The target was a methyltransferase type 11 domain-containing protein from the frog group Hyloidea, possibly just one domain of it. The site was largely helical, with acidic, basic and hydrophobic side chains flanked by loops. The binder was an antibody Fv, numbered here sequentially along each chain. All structures were predictions, and every effect on binding was computed from them, not measured.

Target sequence: MTEPIDLPPADCIINVCLLDIISNDQDDFIRNLRKFSKLLKPGGHFIFIGLLGITCFTLHKEKFHMLTYNEDFVRKAFIGEGFTIDFCEVKKRTAESDLTDYKGVIFIAAHKQK

Starting Fv: VH: QVQLVQSGAEVKKPGSSVKVSCKASGGFSDYNIASWVRQAPGQGLEWMGWINPATGATNYAQKFQGRVIITADESSNTAYMELNSLKSEDTAVYYCAKEFFFDPPPLDDDNLPDMNIWGQGTMVTVSS VL: DIVLTQTPLSLPVSLGDQASISCRSSQSLANEFGENSLHWYLQKPGQSPKLLIYKASNRFSGVPDRFSGSGSGTDFTLKISRVEAEDLGVYFCSQDKYGEPITFGAGTKLELK

In silico complex, binder last:
Amino acid sequence: MTEPIDLPPADCIINVCLLDIISNDQDDFIRNLRKFSKLLKPGGHFIFIGLLGITCFTLHKEKFHMLTYNEDFVRKAFIGEGFTIDFCEVKKRTAESDLTDYKGVIFIAAHKQK
Amino acid sequence: QVQLVQSGAEVKKPGSSVKVSCKASGGFSDYNIASWVRQAPGQGLEWMGWINPATGATNYAQKFQGRVIITADESSNTAYMELNSLKSEDTAVYYCAKEFFFDPPPLDDDNLPDMNIWGQGTMVTVSS
Amino acid sequence: DIVLTQTPLSLPVSLGDQASISCRSSQSLANEFGENSLHWYLQKPGQSPKLLIYKASNRFSGVPDRFSGSGSGTDFTLKISRVEAEDLGVYFCSQDKYGEPITFGAGTKLELK
Repeated sequence: MTEPIDLPPADCIINVCLLDIISNDQDDFIRNLRKFSKLLKPGGHFIFIGLLGITCFTLHKEKFHMLTYNEDFVRKAFIGEGFTIDFCEVKKRTAESDLTDYKGVIFIAAHKQK
Repeated sequence: QVQLVQSGAEVKKPGSSVKVSCKASGGFSDYNIASWVRQAPGQGLEWMGWINPATGATNYAQKFQGRVIITADESSNTAYMELNSLKSEDTAVYYCAKEFFFDPPPLDDDNLPDMNIWGQGTMVTVSS
Repeated sequence: DIVLTQTPLSLPVSLGDQASISCRSSQSLANEFGENSLHWYLQKPGQSPKLLIYKASNRFSGVPDRFSGSGSGTDFTLKISRVEAEDLGVYFCSQDKYGEPITFGAGTKLELK
């Protein structure tokens, strides 16, 4: 299959760490965000939950590498794609775990400009 | 070699509008924004807004929200800034700038001179 | 908006002097990687601004090594070790943290005594 799955336009997209996993570098993150943005109706909403400063996580004794980014990058990626950020909150990491090295969690609620 | 060439000086009456053009001979990359910055005579620099020419996304300084319209024509590599409801305090030189929006990619000698390029400026005079 | 406060606003010098210009930000400009979204420009008379220093301390291509930037967080300094005639003009600091809004300091005019 050489073409993406065609989905009907959405009112809202909720991303929980998917862009972090599927993106190989910052350019790829921007391209993937653009693809998701095209699935939204004008004025549609994007809820983004991502991990700041992460390099990897461990699941079932396998190590998965993730794209490393900061708040500045992700906010610029959204506004550069034509989103208005309605809410952005960063919660610094308070839990310790050997499974991952993230420094904080970012929550963004944004809507696509018309 | 990228150069930004702006349209010529304009004299306008209060209440009218002005539209300044800015042509980038080498175009814009996915990493660029076109920013508009003005400088009143003897004053500092004031950011008005930017456009991402690849997406058409815009962002405006709050002071100009509702009065400024920034557009881009991808086929001509030209960005435009339109300022409405002109007042005498809008008399200024208006600059466009091609800027990297994200942290720069790995730079090489060929890309360094193009990282930040400003147009020559367009004087807009608002007088009755 | 992030306010940038430059001092001094005017800096009279003799050629060969060391010059130091301060820029203070109302908010931290540092990111999680320790990089600072603070840049320095020089505007010579009759010209558009030209980038000198990006990310607080990195000299842009073609900028002489007598220019140096330092600082982090909220306090930043541009230094010129030996002022030359071609260095005269107005120096601006700028920040682009988060990409909006972009703001500038009021400028520091470097001029001969």

In the starting model, heavy-chain CDR-H2 and CDR-H3 lay against the target helix bearing Lys76, Ile79 and Gly80, while CDR-H1 reached target Asp27. Light-chain CDR-L3 met the beginning of that helix, and CDR-L1 covered the target loop from Thr68 to Asn70. Each mutant was built on the best design so far, the reference, and compared with it.

The first replacement was heavy-chain Thr58 to Leu, in CDR-H2, where the threonine only grazed target Gln113. The mutant ranked about level with the reference and was not kept. Leu58 hydrogen-bonded to Gln113 through its backbone, and light-chain Phe33 picked up target Gly53. A backbone bond needs no particular side chain, which may be why leucine made little difference.

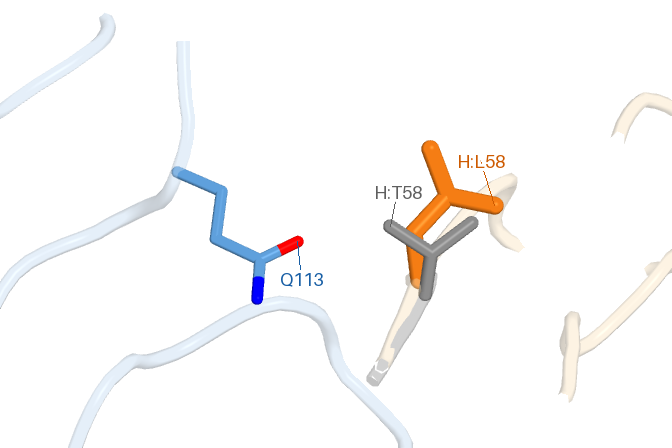
Heavy-chain Thr58 to Leu beside target Gln113, with the old side chain in gray, the new one in orange and target residues in blue. Dashes in these pictures mark polar contacts in a single prediction; some don't hold up in repeat predictions, and the text doesn't count them.

Light-chain Tyr98 to Phe altered a CDR-L3 residue that lay against target Glu71, Asp72 and Arg75, hydrogen-bonding to Glu71 and, through its backbone, to Asp72. Predicted affinity decreased sharply, and the mutant was dropped. No reliable docking emerged. Since phenylalanine lacks only the hydroxyl, a polar tip on the ring probably suited this charged patch.

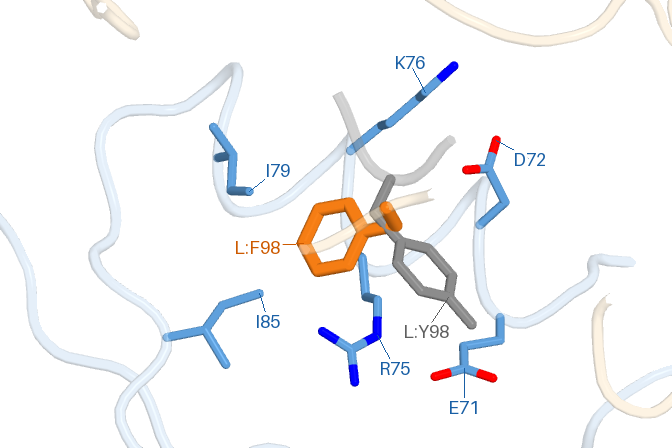
Light-chain Tyr98 to Phe, with target Glu71, Asp72, Arg75, Lys76, Ile79 and Ile85.

The next mutant combined heavy-chain Thr55 to Lys with light-chain Ser37 to Thr. Thr55, in CDR-H2, hydrogen-bonded to the backbone of target Gly80, while Ser37, in CDR-L1, brushed target Asp72. The pair was predicted to bind far worse and was discarded. The model could not place the Fv with confidence. A long lysine would struggle to reproduce threonine's short-range bond, but either replacement could have been responsible.

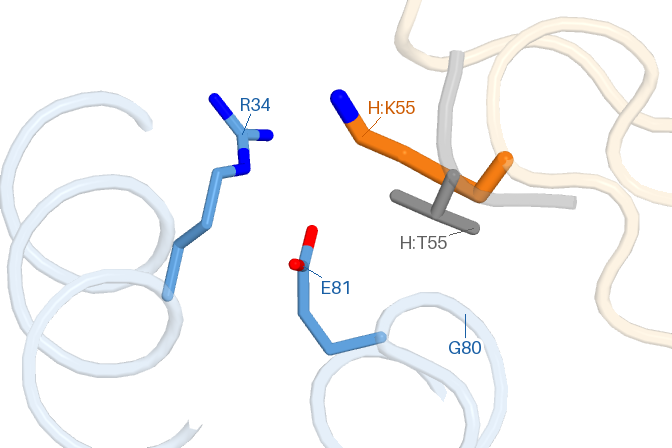
Heavy-chain Thr55 to Lys, with target Arg34, Gly80 and Glu81.

Heavy-chain Phe102 to Tyr concerned a CDR-H3 ring nestled among target Ile30, Phe73, Lys76 and Ala77. This was predicted to strengthen binding, and the mutant became the reference. Tyrosine kept these contacts except Phe73 and added a hydrogen bond to the Lys76 backbone. Light-chain Lys97 gained a salt bridge to target Asp72, while light-chain Tyr98 lost its hydrogen bonds. The pocket apparently accommodated a ring with a polar tip, though the shifts elsewhere may also have contributed.

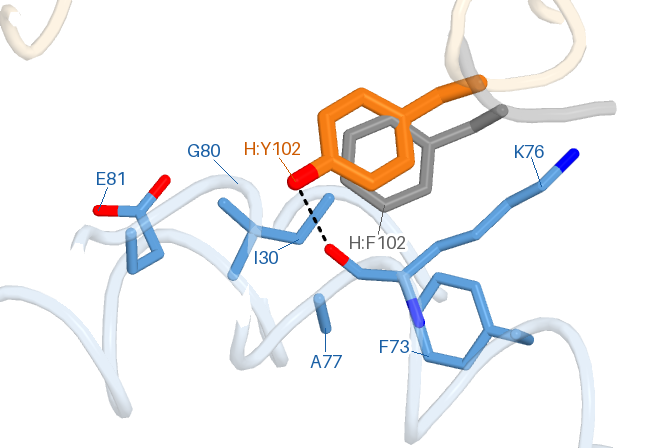
Heavy-chain Phe102 to Tyr, with target Ile30, Phe73, Lys76, Ala77, Gly80 and Glu81.

In CDR-L1, light-chain Glu35 to Leu replaced an acid that only skimmed target Asn70. The mutant ranked much lower and was set aside. Leucine found no stable partner, and heavy-chain Tyr102 lost its bond to the target Lys76 backbone, although heavy-chain Tyr31 and light-chain Asp96 gained contacts. These changes hardly explained so large a drop; perhaps the glutamate helped shape its loop.

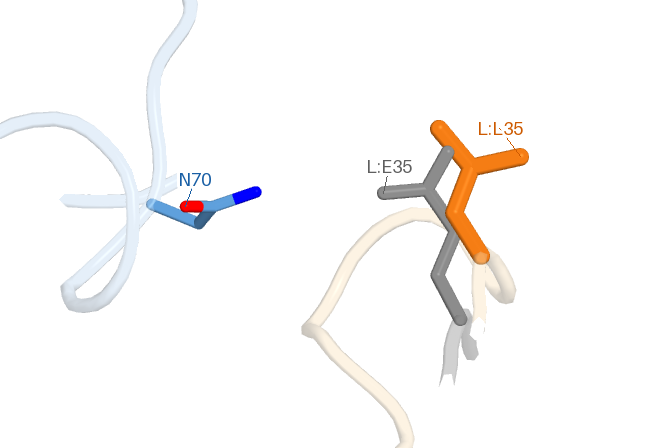
Light-chain Glu35 to Leu beside target Asn70.

Heavy-chain Ala57 to Asn changed a CDR-H2 residue lying lightly against target Ile79 through Gly82 and Gln113. It was predicted to destabilize the complex severely and was not retained. The binding mode became uncertain. With the target close on several sides, there was probably too little room for a larger, polar group.

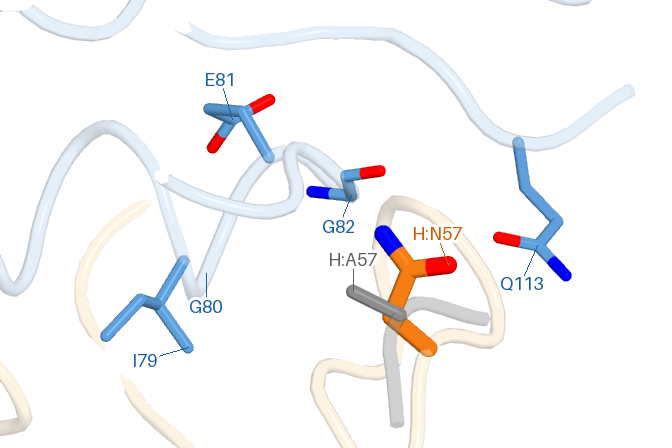
Heavy-chain Ala57 to Asn, with target Ile79, Gly80, Glu81, Gly82 and Gln113.

Light-chain Gly99 to Trp put a large ring in CDR-L3, where glycine had made glancing contact with target Lys76 and Ile79. Predicted affinity decreased steeply, so the reference stood. Tryptophan packed against Lys76, and heavy-chain Asp30 gained a salt bridge to target Arg34, but heavy-chain Thr58 and Tyr102 lost hydrogen bonds and light-chain Glu32 lost its packing on target Asn70. Adding a side chain may have distorted the loop and shifted the interface.

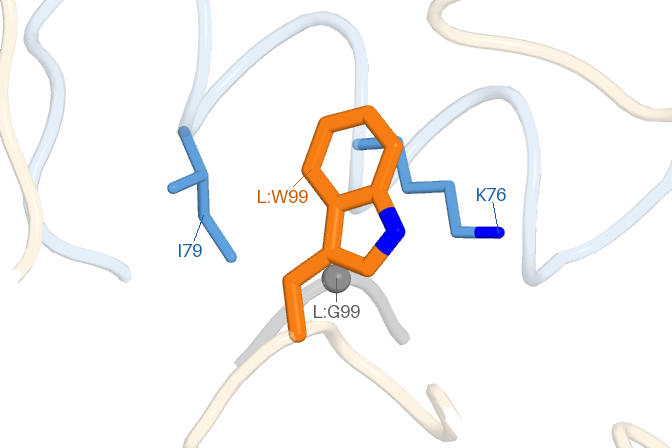
Light-chain Gly99 to Trp, with target Lys76 and Ile79.

Back in CDR-H3, heavy-chain Phe101 to Leu exchanged a ring resting on target Lys76 and Ile79 for a branched aliphatic group. The mutant was predicted to bind better and took over as the reference. Leucine packed against Lys76 alone. Heavy-chain Tyr102 regained target Phe73 but gave up Ala77 and its hydrogen bond, while light-chain Glu32 and Asp96 made backbone hydrogen bonds to target Lys103 and Lys76, respectively. A smaller hydrophobic side chain plausibly let the surrounding loops settle more comfortably.

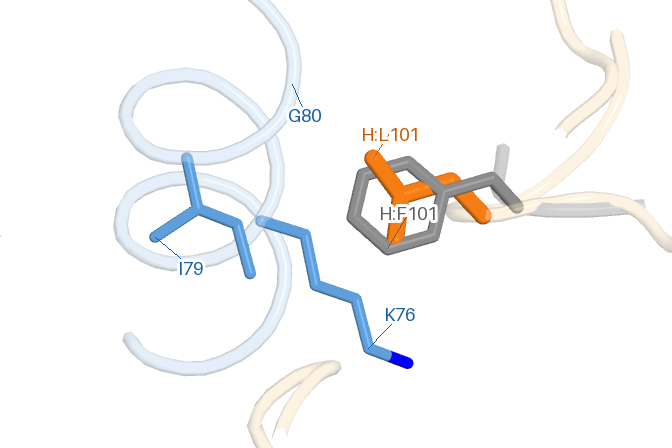
Heavy-chain Phe101 to Leu, with target Lys76, Ile79 and Gly80.

Heavy-chain Thr58 to Leu was then paired with light-chain Ile102 to Tyr. Thr58 by now had a backbone hydrogen bond to target Gln113, whereas Ile102, in CDR-L3, had no lasting target contact. Together they were predicted to stabilize the complex, and both were carried forward. Leu58 kept the backbone bond, and the new tyrosine also stayed clear of the target. Light-chain Tyr98 recovered its bonds to target Glu71 and Asp72, while the contacts gained in the previous mutant disappeared. The benefit looked indirect and could not be assigned from this pair alone.

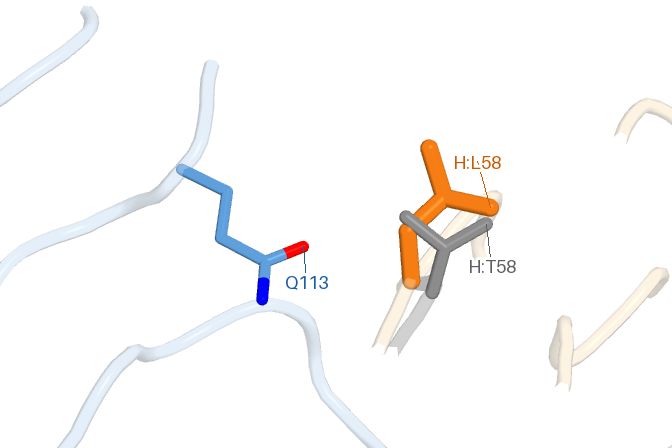
Heavy-chain Thr58 to Leu beside target Gln113.

Light-chain Tyr98 to Lys substituted a positive charge for the ring that packed against target Glu71, Asp72 and Arg75 and bonded to both acids. This was predicted to weaken binding greatly and was not adopted. No dependable complex was obtained. Lysine might complement the acids, but it lacks tyrosine's flat packing surface and would sit near Arg75.

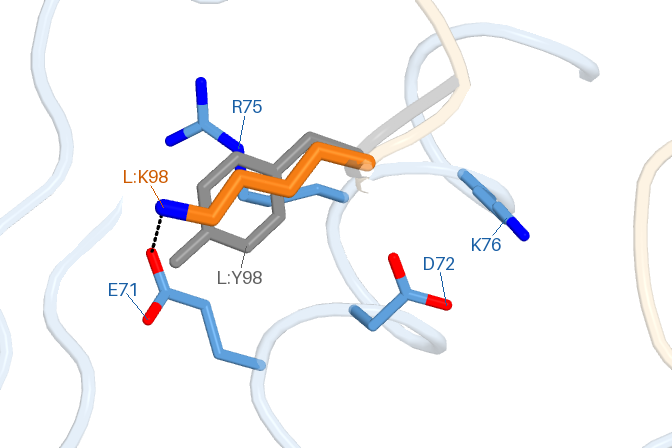
Light-chain Tyr98 to Lys, with target Glu71, Asp72, Arg75 and Lys76.

Light-chain Tyr102 to Ile restored the original residue at a position without persistent target contact, leaving heavy-chain Leu58 in place. The mutant ranked far lower, so tyrosine stayed. Isoleucine did not engage the target either, and contacts elsewhere were actually gained, including a salt bridge from light-chain Asp96 to target Lys76. The contacts therefore offered no explanation, but the reversion showed that the tyrosine mattered in this background, perhaps by supporting CDR-L3 or the pairing of the two chains.

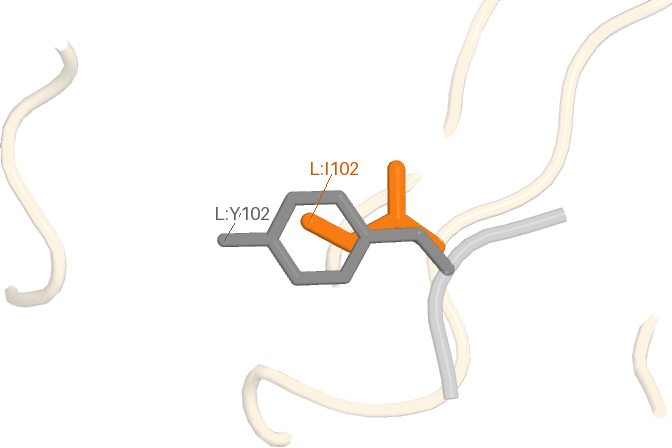
Light-chain Tyr102 to Ile, with no target residue near enough to be drawn.

Heavy-chain Leu101 to Pro altered the CDR-H3 residue leaning on target Lys76. Predicted affinity decreased drastically, and leucine was retained. The Fv had no well-defined position on the target. Proline restricts the backbone and removes its amide hydrogen, so it probably disturbed a loop conformation that both leucine and phenylalanine allowed.

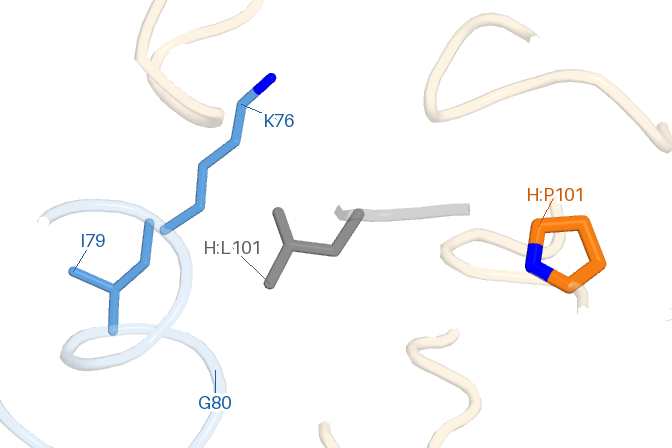
Heavy-chain Leu101 to Pro, overlaid on the earlier design's pose, with target Lys76, Ile79 and Gly80.

Another mutant joined heavy-chain Leu101 to Phe with light-chain Gly99 to Asn. The leucine packed against target Lys76, and the glycine lay at the fringe of Lys76 and Ile79. The combination was predicted to bind much worse and was abandoned. Its docking was unreliable. Phe101 had been tolerated earlier, which cast suspicion on the loss of glycine, but the two effects were not separated.

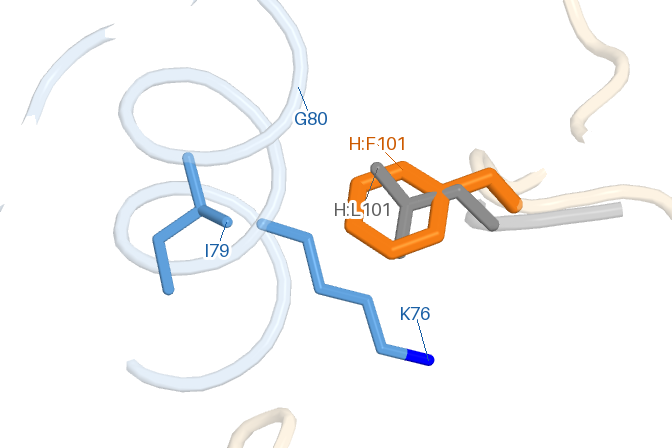
Heavy-chain Leu101 to Phe, with target Lys76, Ile79 and Gly80.

Light-chain Tyr98 to Trp enlarged the ring that lay across target Glu71, Asp72 and Arg75 and bonded to the two acids. It was predicted to destabilize the complex markedly, leaving the reference unchanged. Again no credible arrangement emerged. Taken with phenylalanine and lysine, this suggested that the patch needed both tyrosine's shape and its hydroxyl.

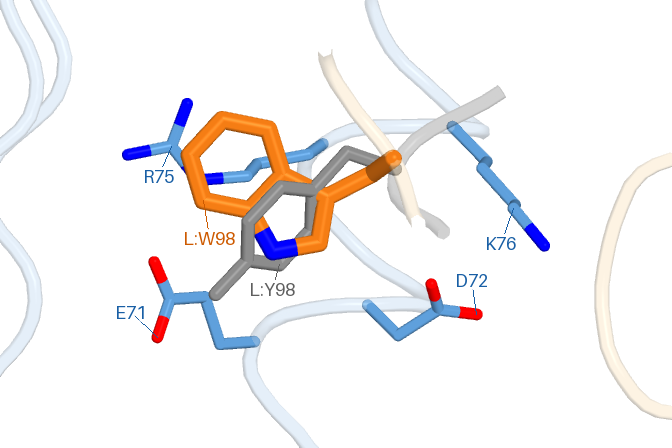
Light-chain Tyr98 to Trp, with target Glu71, Asp72, Arg75 and Lys76.

The best design overall carried heavy-chain Thr58 to Leu, Phe101 to Leu and Phe102 to Tyr, plus light-chain Ile102 to Tyr. It ranked far higher than the start and had a confidently predicted interface.

Final Fv: VH: QVQLVQSGAEVKKPGSSVKVSCKASGGFSDYNIASWVRQAPGQGLEWMGWINPATGALNYAQKFQGRVIITADESSNTAYMELNSLKSEDTAVYYCAKEFLYDPPPLDDDNLPDMNIWGQGTMVTVSS VL: DIVLTQTPLSLPVSLGDQASISCRSSQSLANEFGENSLHWYLQKPGQSPKLLIYKASNRFSGVPDRFSGSGSGTDFTLKISRVEAEDLGVYFCSQDKYGEPYTFGAGTKLELK

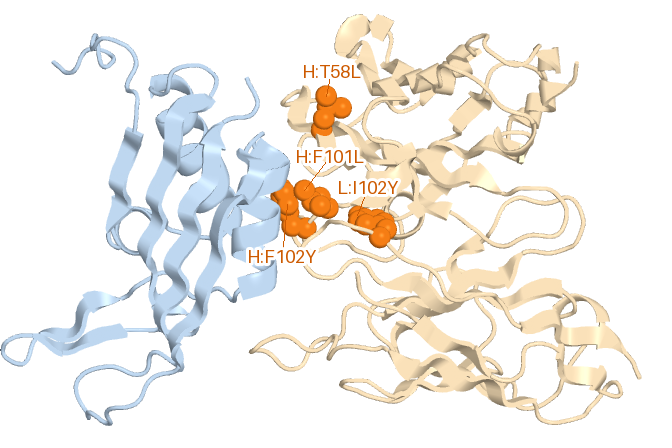
The final complex, with the target in pale blue, the binder in pale orange and side chains differing from the start as orange spheres.

The predictions favored a binder gripping the target helix from Glu71 to Gly80 with both chains: light-chain Tyr98 across Glu71, Asp72 and Arg75, a compact hydrophobic heavy-chain Leu101 on Lys76, and heavy-chain Tyr102 against Ile30 and Lys76. Light-chain Tyr102 was preferred without touching the target, while heavy-chain position 58 bonded through its backbone with either threonine or leucine. Further modelled support, not tested in isolation, came from heavy-chain Asp30 and Tyr31 at target Arg34 and Asp27, heavy-chain Trp50 on Ile79, heavy-chain Asn52 and Thr55 bonding to the Gly80 backbone, and light-chain Asn31 to Phe33 over the Thr68 to Asn70 loop. The predictions argued against replacing light-chain Tyr98, enlarging heavy-chain Ala57 or light-chain Gly99, swapping light-chain Glu35 for leucine, or putting proline at heavy-chain position 101.